A phenylalanine on a loop, with an aspartate just before it and a second phenylalanine before that, marks the site this binder must grip. The target is a helix-turn-helix domain-containing protein from Terrisporobacter; the binder is a nanobody, a single antibody domain that makes contact mainly through three loops, CDR1, CDR2 and CDR3.

Target sequence: MKNNLKALRSKFDFTQQDIADYIGISKTTYQYKEAGEKQFKVNEAKKISELFNMTIDDIFFGEQVIFK
Starting nanobody: QVKLEESGGGLVQAGGSLRLSCAASERSSSILRMAWFRQAPGAEREFVAVILWPGGSTYYADSVKGRFTISRDNAKVTVYLQMNNLKREDTAVYFCAVQTPAGTRSDPEDYPYWGQGTQVTVSS

Computed backbone of the complex, before any changes:
């Protein structure tokens, strides 16, 4: 997986529309970004971090990125 | 801390309607979901309906879908439950709950803040 958003969204019972509304973008744009076809802006990533109460690293780079 | 106060419960005949209210005592930008749960005598607390505070999307238990409507007043930090076509099975204590931070939408364990409950009794 390119990021953990699909798993987190499913775990916490959000629709794609719910997260799109939360960060202030269209559902279609959110779908592209969740799929890794477009990048999230910094302010969008920060809002997602606040929504899940998790770090950007854990959400976007968890098991896929070596930290150090 | 979020303090919650429910109102609007009472006795109503089957087929009737009631409107419940739940006011949060504190304005909080961290409220994620406000939900209604209910508990019948001898049963576990069960999910009824929820509104996601950002964006206002709603979700309902299958047993109440089409009969109950959850709504909100953002300025008053108040959630409402319009209950129509009430059935004897709807008899329960109805609890308002607040979720912050994120958890599952229907698990009572993911809601840290609860009101004291308001009794709804549906007679035949």

Numbering is sequential along each chain. The landmark is the target's F14, beside D13 and F12. Nearby are the acidic D18 and D21, the aromatic Y22, and a patch made of L51, F52 and N53. In the starting nanobody, L32 and R33 lie in CDR1, L52, P54 and S57 in CDR2, and A102 and R105 in CDR3. All structures and outcomes here are computed, so each result is a forecast of how binding shifts, and no experiment stands behind it.

What happens when CDR1 takes L32I and R33L together? In the starting nanobody, L32 packs against the target's F14, while the R33 side chain hydrogen-bonds to the backbone of F12 and D13. The candidate ranks worse, so the start remains the best design so far. The model gives no reliable placement for either new residue. A likely factor is that leucine at 33 has no polar group with which to replace arginine's hydrogen bonds.

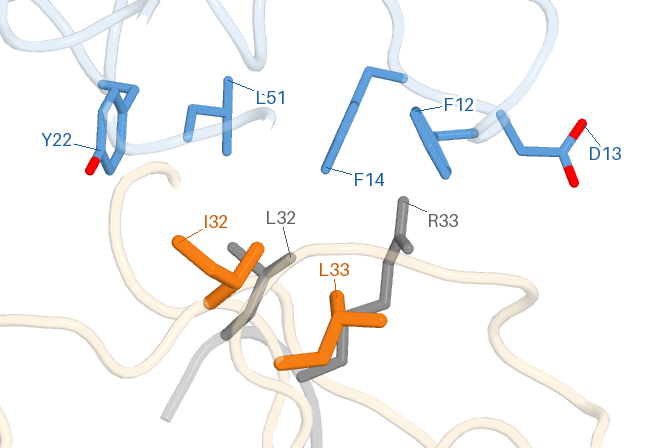
Close-up of L32I and R33L, with the old side chains gray, the new ones orange and the target's F12, D13, F14, Y22 and L51 blue. Throughout, dashed lines are the polar contacts of just the one model drawn; the text goes by what most predictions agree on, which may be fewer bonds.

What if R33W is paired with P54A? R33 holds the backbone of the target's F12 and D13, and P54 rests on Y22. This candidate comes out behind in the prediction and is set aside. Its new contacts cannot be read with confidence. Tryptophan is large and aromatic but uncharged, with far less hydrogen-bonding capacity than arginine, which may be part of the cost; the share due to P54A is unknown.

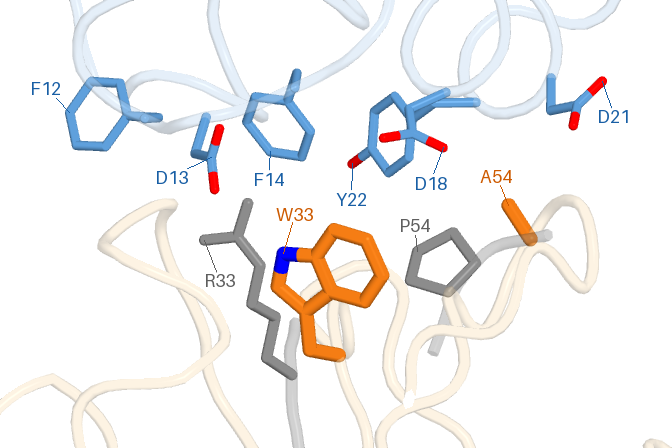
Close-up of R33W and P54A near the target's F12, D13, F14, D18, D21 and Y22.

How does S57I alone fare, given that S57 hydrogen-bonds to the target's D18? It is computed to be unfavorable, and serine stays. The position of I57 is uncertain, but isoleucine's side chain is purely hydrocarbon and cannot form a hydrogen bond with an acidic partner, which probably explains the loss.

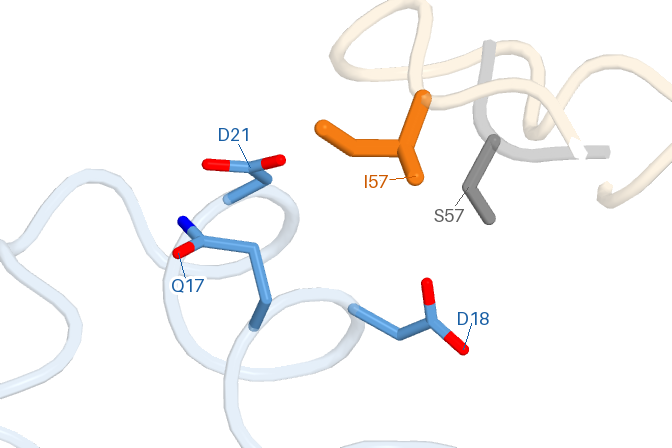
Close-up of S57I near the target's Q17, D18 and D21.

Can CDR2 turn more polar, with L52N and P54N? L52 packs on the target's F14 and D18, and P54 on Y22. The candidate ranks about level with the best design so far and does not replace it. N52 now hydrogen-bonds to D18 but no longer packs on F14, while N54 reaches D21 as well as Y22. Elsewhere, A102 gains contacts with L51 and R105 loses its hydrogen bonds to D13. The gains and losses may roughly cancel.

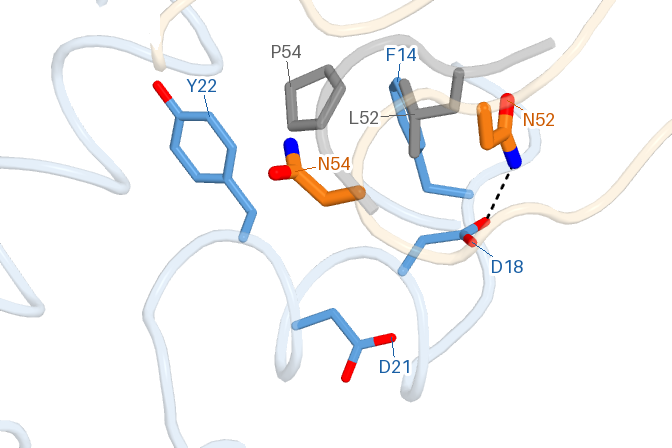
Close-up of L52N and P54N near the target's F14, D18, D21 and Y22.

What follows from four changes at once: R33A, L52P, P101G and T104V? R33 bonds to the backbone of F12 and D13, and L52 packs on F14 and D18; P101 and T104 make only slight contact with the target. The candidate ranks worse and is dropped. No dependable contacts can be assigned to the new residues. Alanine at 33 removes arginine's hydrogen-bonding group, a plausible contributor, though four changes cannot be told apart.

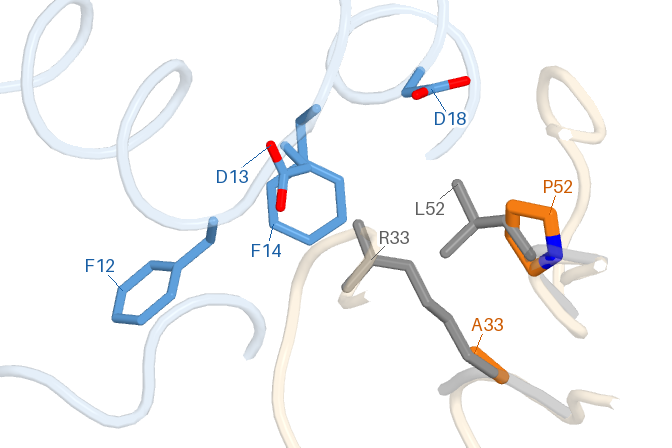
Close-up of R33A and L52P, laid onto the earlier design's pose, near the target's F12, D13, F14 and D18.

What does L32V do by itself, where L32 packs on the target's F14? This candidate is expected to be a stronger binder and becomes the best design so far. V32 keeps F14 and adds L51, while A102 gains packing on L51 and F52 and a backbone-to-backbone hydrogen bond with L51. Valine is slightly smaller than leucine, which perhaps lets the surfaces settle closer together.

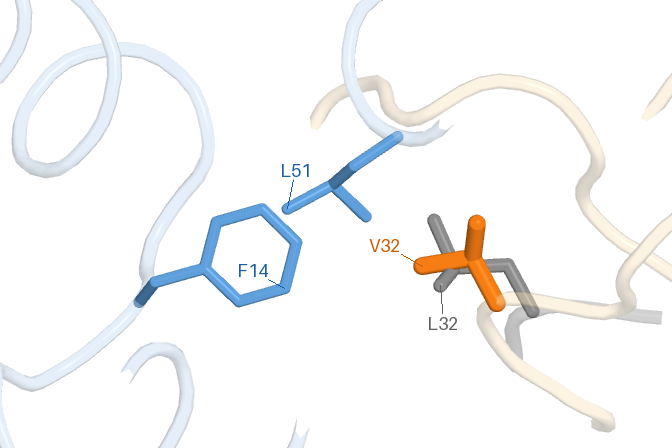
Close-up of L32V near the target's F14 and L51.

Now build on V32: what do A102P and T104Q do in CDR3? A102 packs on the target's F12, F14, L51 and F52 and shares a backbone hydrogen bond with L51; T104 makes only light contact. The pair ranks better, and both changes are carried forward. P102 keeps F12, F14 and F52 but gives up L51. Q104 hydrogen-bonds to the backbone of K11 and packs on D13, and R105 gains a salt bridge with D13. Glutamine's longer polar side chain may help, but the two changes share the credit.

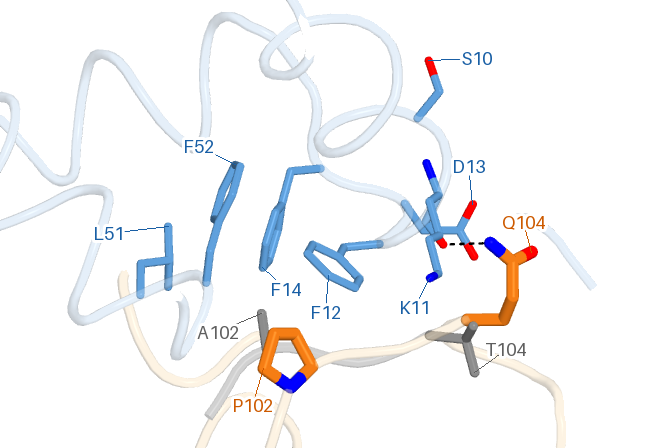
Close-up of A102P and T104Q near the target's S10, K11, F12, D13, F14, L51 and F52.

Does L52N work on this new background, joined by G103N? L52 still packs on F14 and D18, and G103 only grazes the target. The candidate ranks far worse and is rejected. Neither asparagine has a trustworthy placement. Trading a greasy side chain for a polar one beside F14 may hurt, but L52N came out level earlier in other company, so G103N or the background could matter just as much.

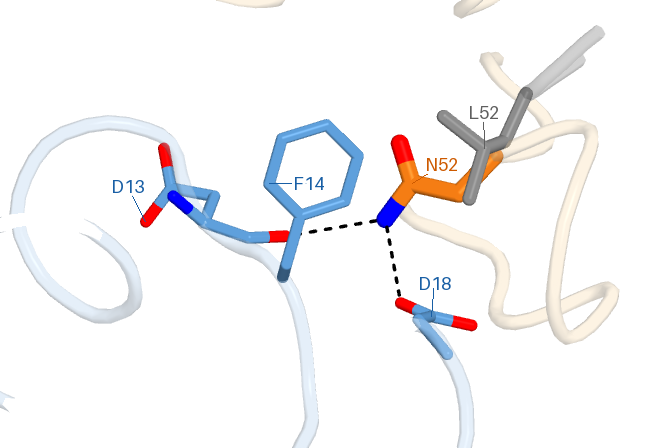
Close-up of L52N near the target's D13, F14 and D18.

What of V32L, R33W, P54A and Q104G together? V32 packs on F14; R33 bonds to the backbone of F12 and D13 and packs on F14; P54 touches Y22 and L51; Q104 bonds to the backbone of K11. The prediction puts this candidate far behind, and none of it is kept. The new contacts are unclear. Glycine has no side chain to replace glutamine's bond, one possible cause among four.

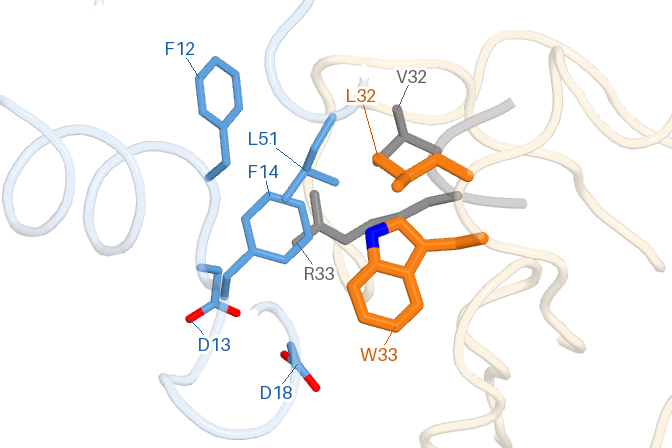
Close-up of R33W and V32L near the target's F12, D13, F14, D18 and L51.

How does P101Y behave alone, where P101 packs on the target's N53? It ranks worse, and proline stays. Despite its size, Y101 makes only a faint contact with N53. The bulky ring may not find a good place in this setting.

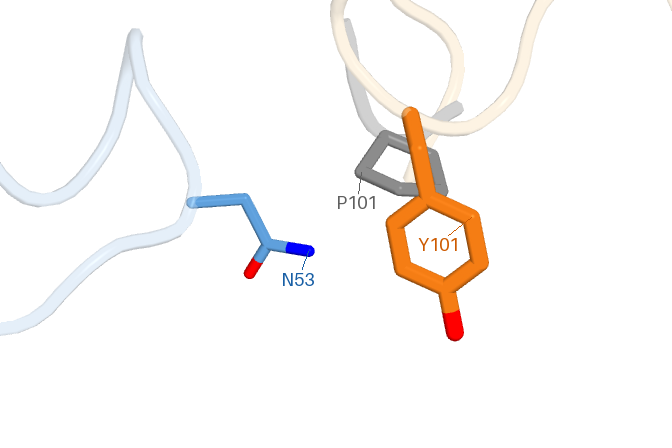
Close-up of P101Y near the target's N53.

Can one nonpolar residue stand in for another, with L52M and P102V? L52 packs on F14 and D18, and P102 on F12, F14 and F52. The candidate is computed to be strongly unfavorable and goes no further. Both new residues keep the same packing partners, but R33 loses its bond to the backbone of D13, and R105 loses its backbone bond to D13. These contacts alone do not clearly explain so large a drop.

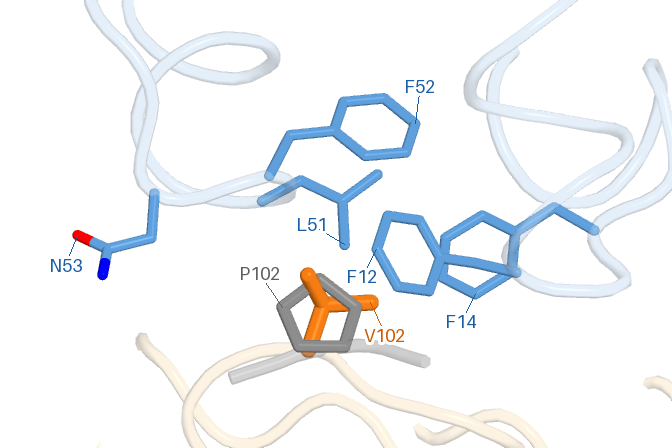
Close-up of P102V near the target's F12, F14, L51, F52 and N53.

What about L52I with P54L, when L52 packs on F14 and D18 and P54 on Y22 and L51? This is expected to be a much weaker binder, and the best design so far is unchanged. I52 keeps both partners, L54 keeps only Y22, and P102 loses F14, though Y59 gains a hydrogen bond to D18. Leucine is bulkier than proline and may fit poorly at 54.

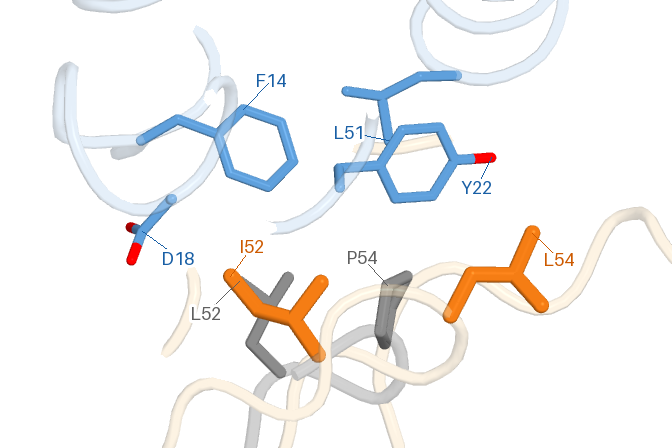
Close-up of L52I and P54L near the target's F14, D18, Y22 and L51.

Does P54L do any differently beside S57T? P54 touches Y22 and L51, and S57 hydrogen-bonds to D18. The candidate ranks far worse and is discarded. T57 preserves the bond to D18, while L54 again reaches only Y22. Because threonine keeps the polar contact, suspicion leans toward the bulkier leucine, without proof.

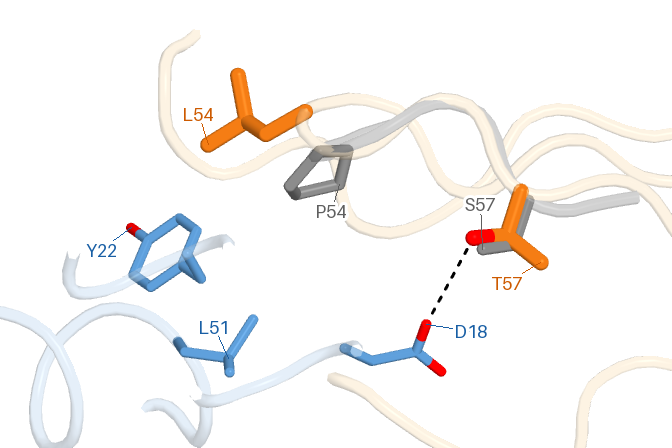
Close-up of P54L and S57T near the target's D18, Y22 and L51.

What if only V32L and R33W are made? V32 packs on F14, and R33 bonds to the backbone of F12 and D13 while also packing on F14. The candidate falls far behind in the prediction, so V32 and R33 stay. No contact can be read reliably. This pair alone is enough for a large predicted loss, without any change at 54 or 104, and the loss of arginine's charge and hydrogen bonds is a reasonable suspect.

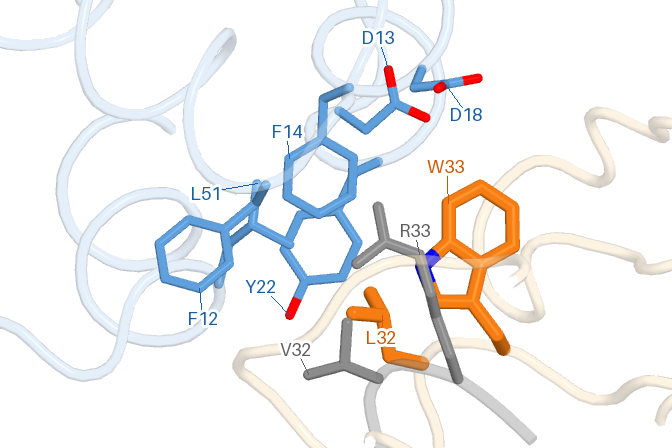
Close-up of V32L and R33W near the target's F12, D13, F14, D18, Y22 and L51.

How do V32I, R33Y, L52H and R105N fare as a set? V32 packs on F14, R33 bonds to the backbone of F12 and D13, L52 packs on F14 and D18, and R105 forms a salt bridge with D13. The set ranks far worse and is turned down. The new placements are uncertain, but asparagine is neutral and cannot keep a salt bridge with D13, which probably costs something.

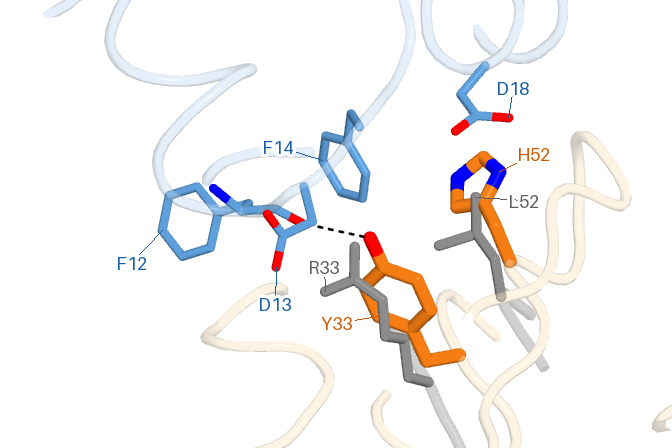
Close-up of L52H and R33Y near the target's F12, D13, F14 and D18.

What about V32I, L52I, P102V and G103A? The first three positions pack on F14, with L52 also meeting D18 and P102 also meeting F12 and F52; G103 barely makes contact. The candidate is computed to be heavily unfavorable and is not adopted. Its contacts are unresolved. Every new side chain is still nonpolar, so shape may matter here more than polarity.

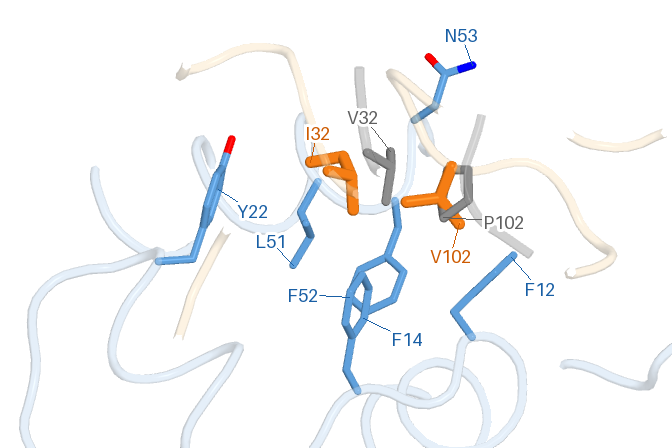
Close-up of P102V and V32I near the target's F12, F14, Y22, L51, F52 and N53.

What do P54A, S57R, P101Y and P102A do together? P54 touches Y22 and L51, S57 hydrogen-bonds to D18, P101 packs on N53, and P102 packs on F12, F14 and F52. The candidate comes out far ahead and becomes the best design so far. R57 forms a salt bridge with D18 and hydrogen-bonds to the backbone of D13. A102 regains L51, by packing and by a backbone hydrogen bond, and V32 packs on L51 again. A54 touches D21 and Y22, and Y101 now packs on N53. R33 and R105 each lose a hydrogen bond to D13, evidently a tolerable cost. Arginine's positive charge opposite D18 is an appealing explanation, but no candidate isolates it.

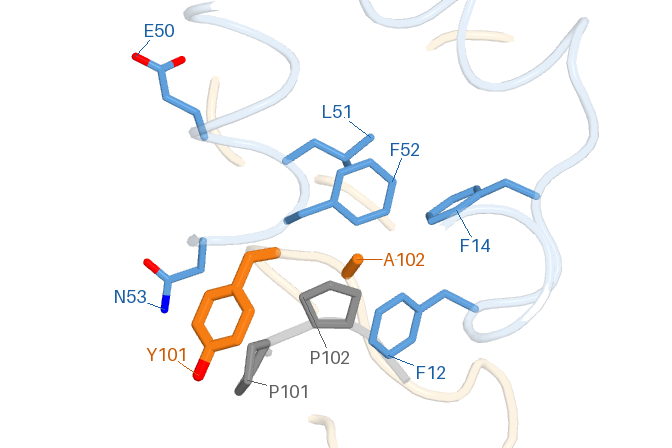
Close-up of P102A and P101Y near the target's F12, F14, E50, L51, F52 and N53.

This candidate is the best overall, predicted to be far better than the start. It carries V32, A54, R57, Y101 and Q104, with A102 back to its original alanine.

Best design: QVKLEESGGGLVQAGGSLRLSCAASERSSSIVRMAWFRQAPGAEREFVAVILWAGGRTYYADSVKGRFTISRDNAKVTVYLQMNNLKREDTAVYFCAVQTYAGQRSDPEDYPYWGQGTQVTVSS

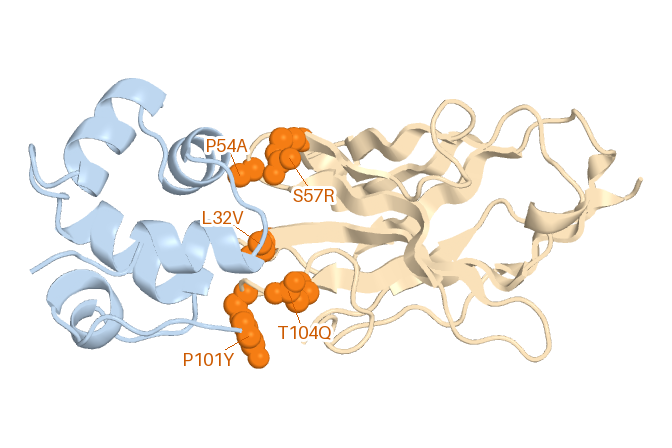
The whole final complex, with the target pale blue, the binder pale orange and the side chains that differ from the start shown as orange spheres.

What, then, does this target want from a binder? The predictions favor a compact nonpolar residue at 32, against F14 and L51: valine is the one change there tested alone with a gain. They favor keeping arginine at 33, since every candidate that replaces it ranks worse, though always alongside other changes. Leucine at 52 suits F14 and D18; no substitute improves on it, and the closest, asparagine, only draws level when paired with P54N. At 54, small alanine belongs to the best design but also to losing sets, while leucine appears only in poor ones. Position 57 should offer D18 a polar or, better still, positively charged partner; isoleucine fails alone. In CDR3, alanine at 102 serves the patch of F12, F14, L51 and F52, and valine there is best avoided. Glutamine at 104 and arginine at 105 suit the K11 backbone and the acidic D13. Tyrosine at 101 depends on its surroundings, losing alone yet sitting well in the best design. The broad lesson is to set positive charge against D13 and D18, fit modest nonpolar side chains around F14 and L51, and be wary of bulk or lost charge where the fit is already close.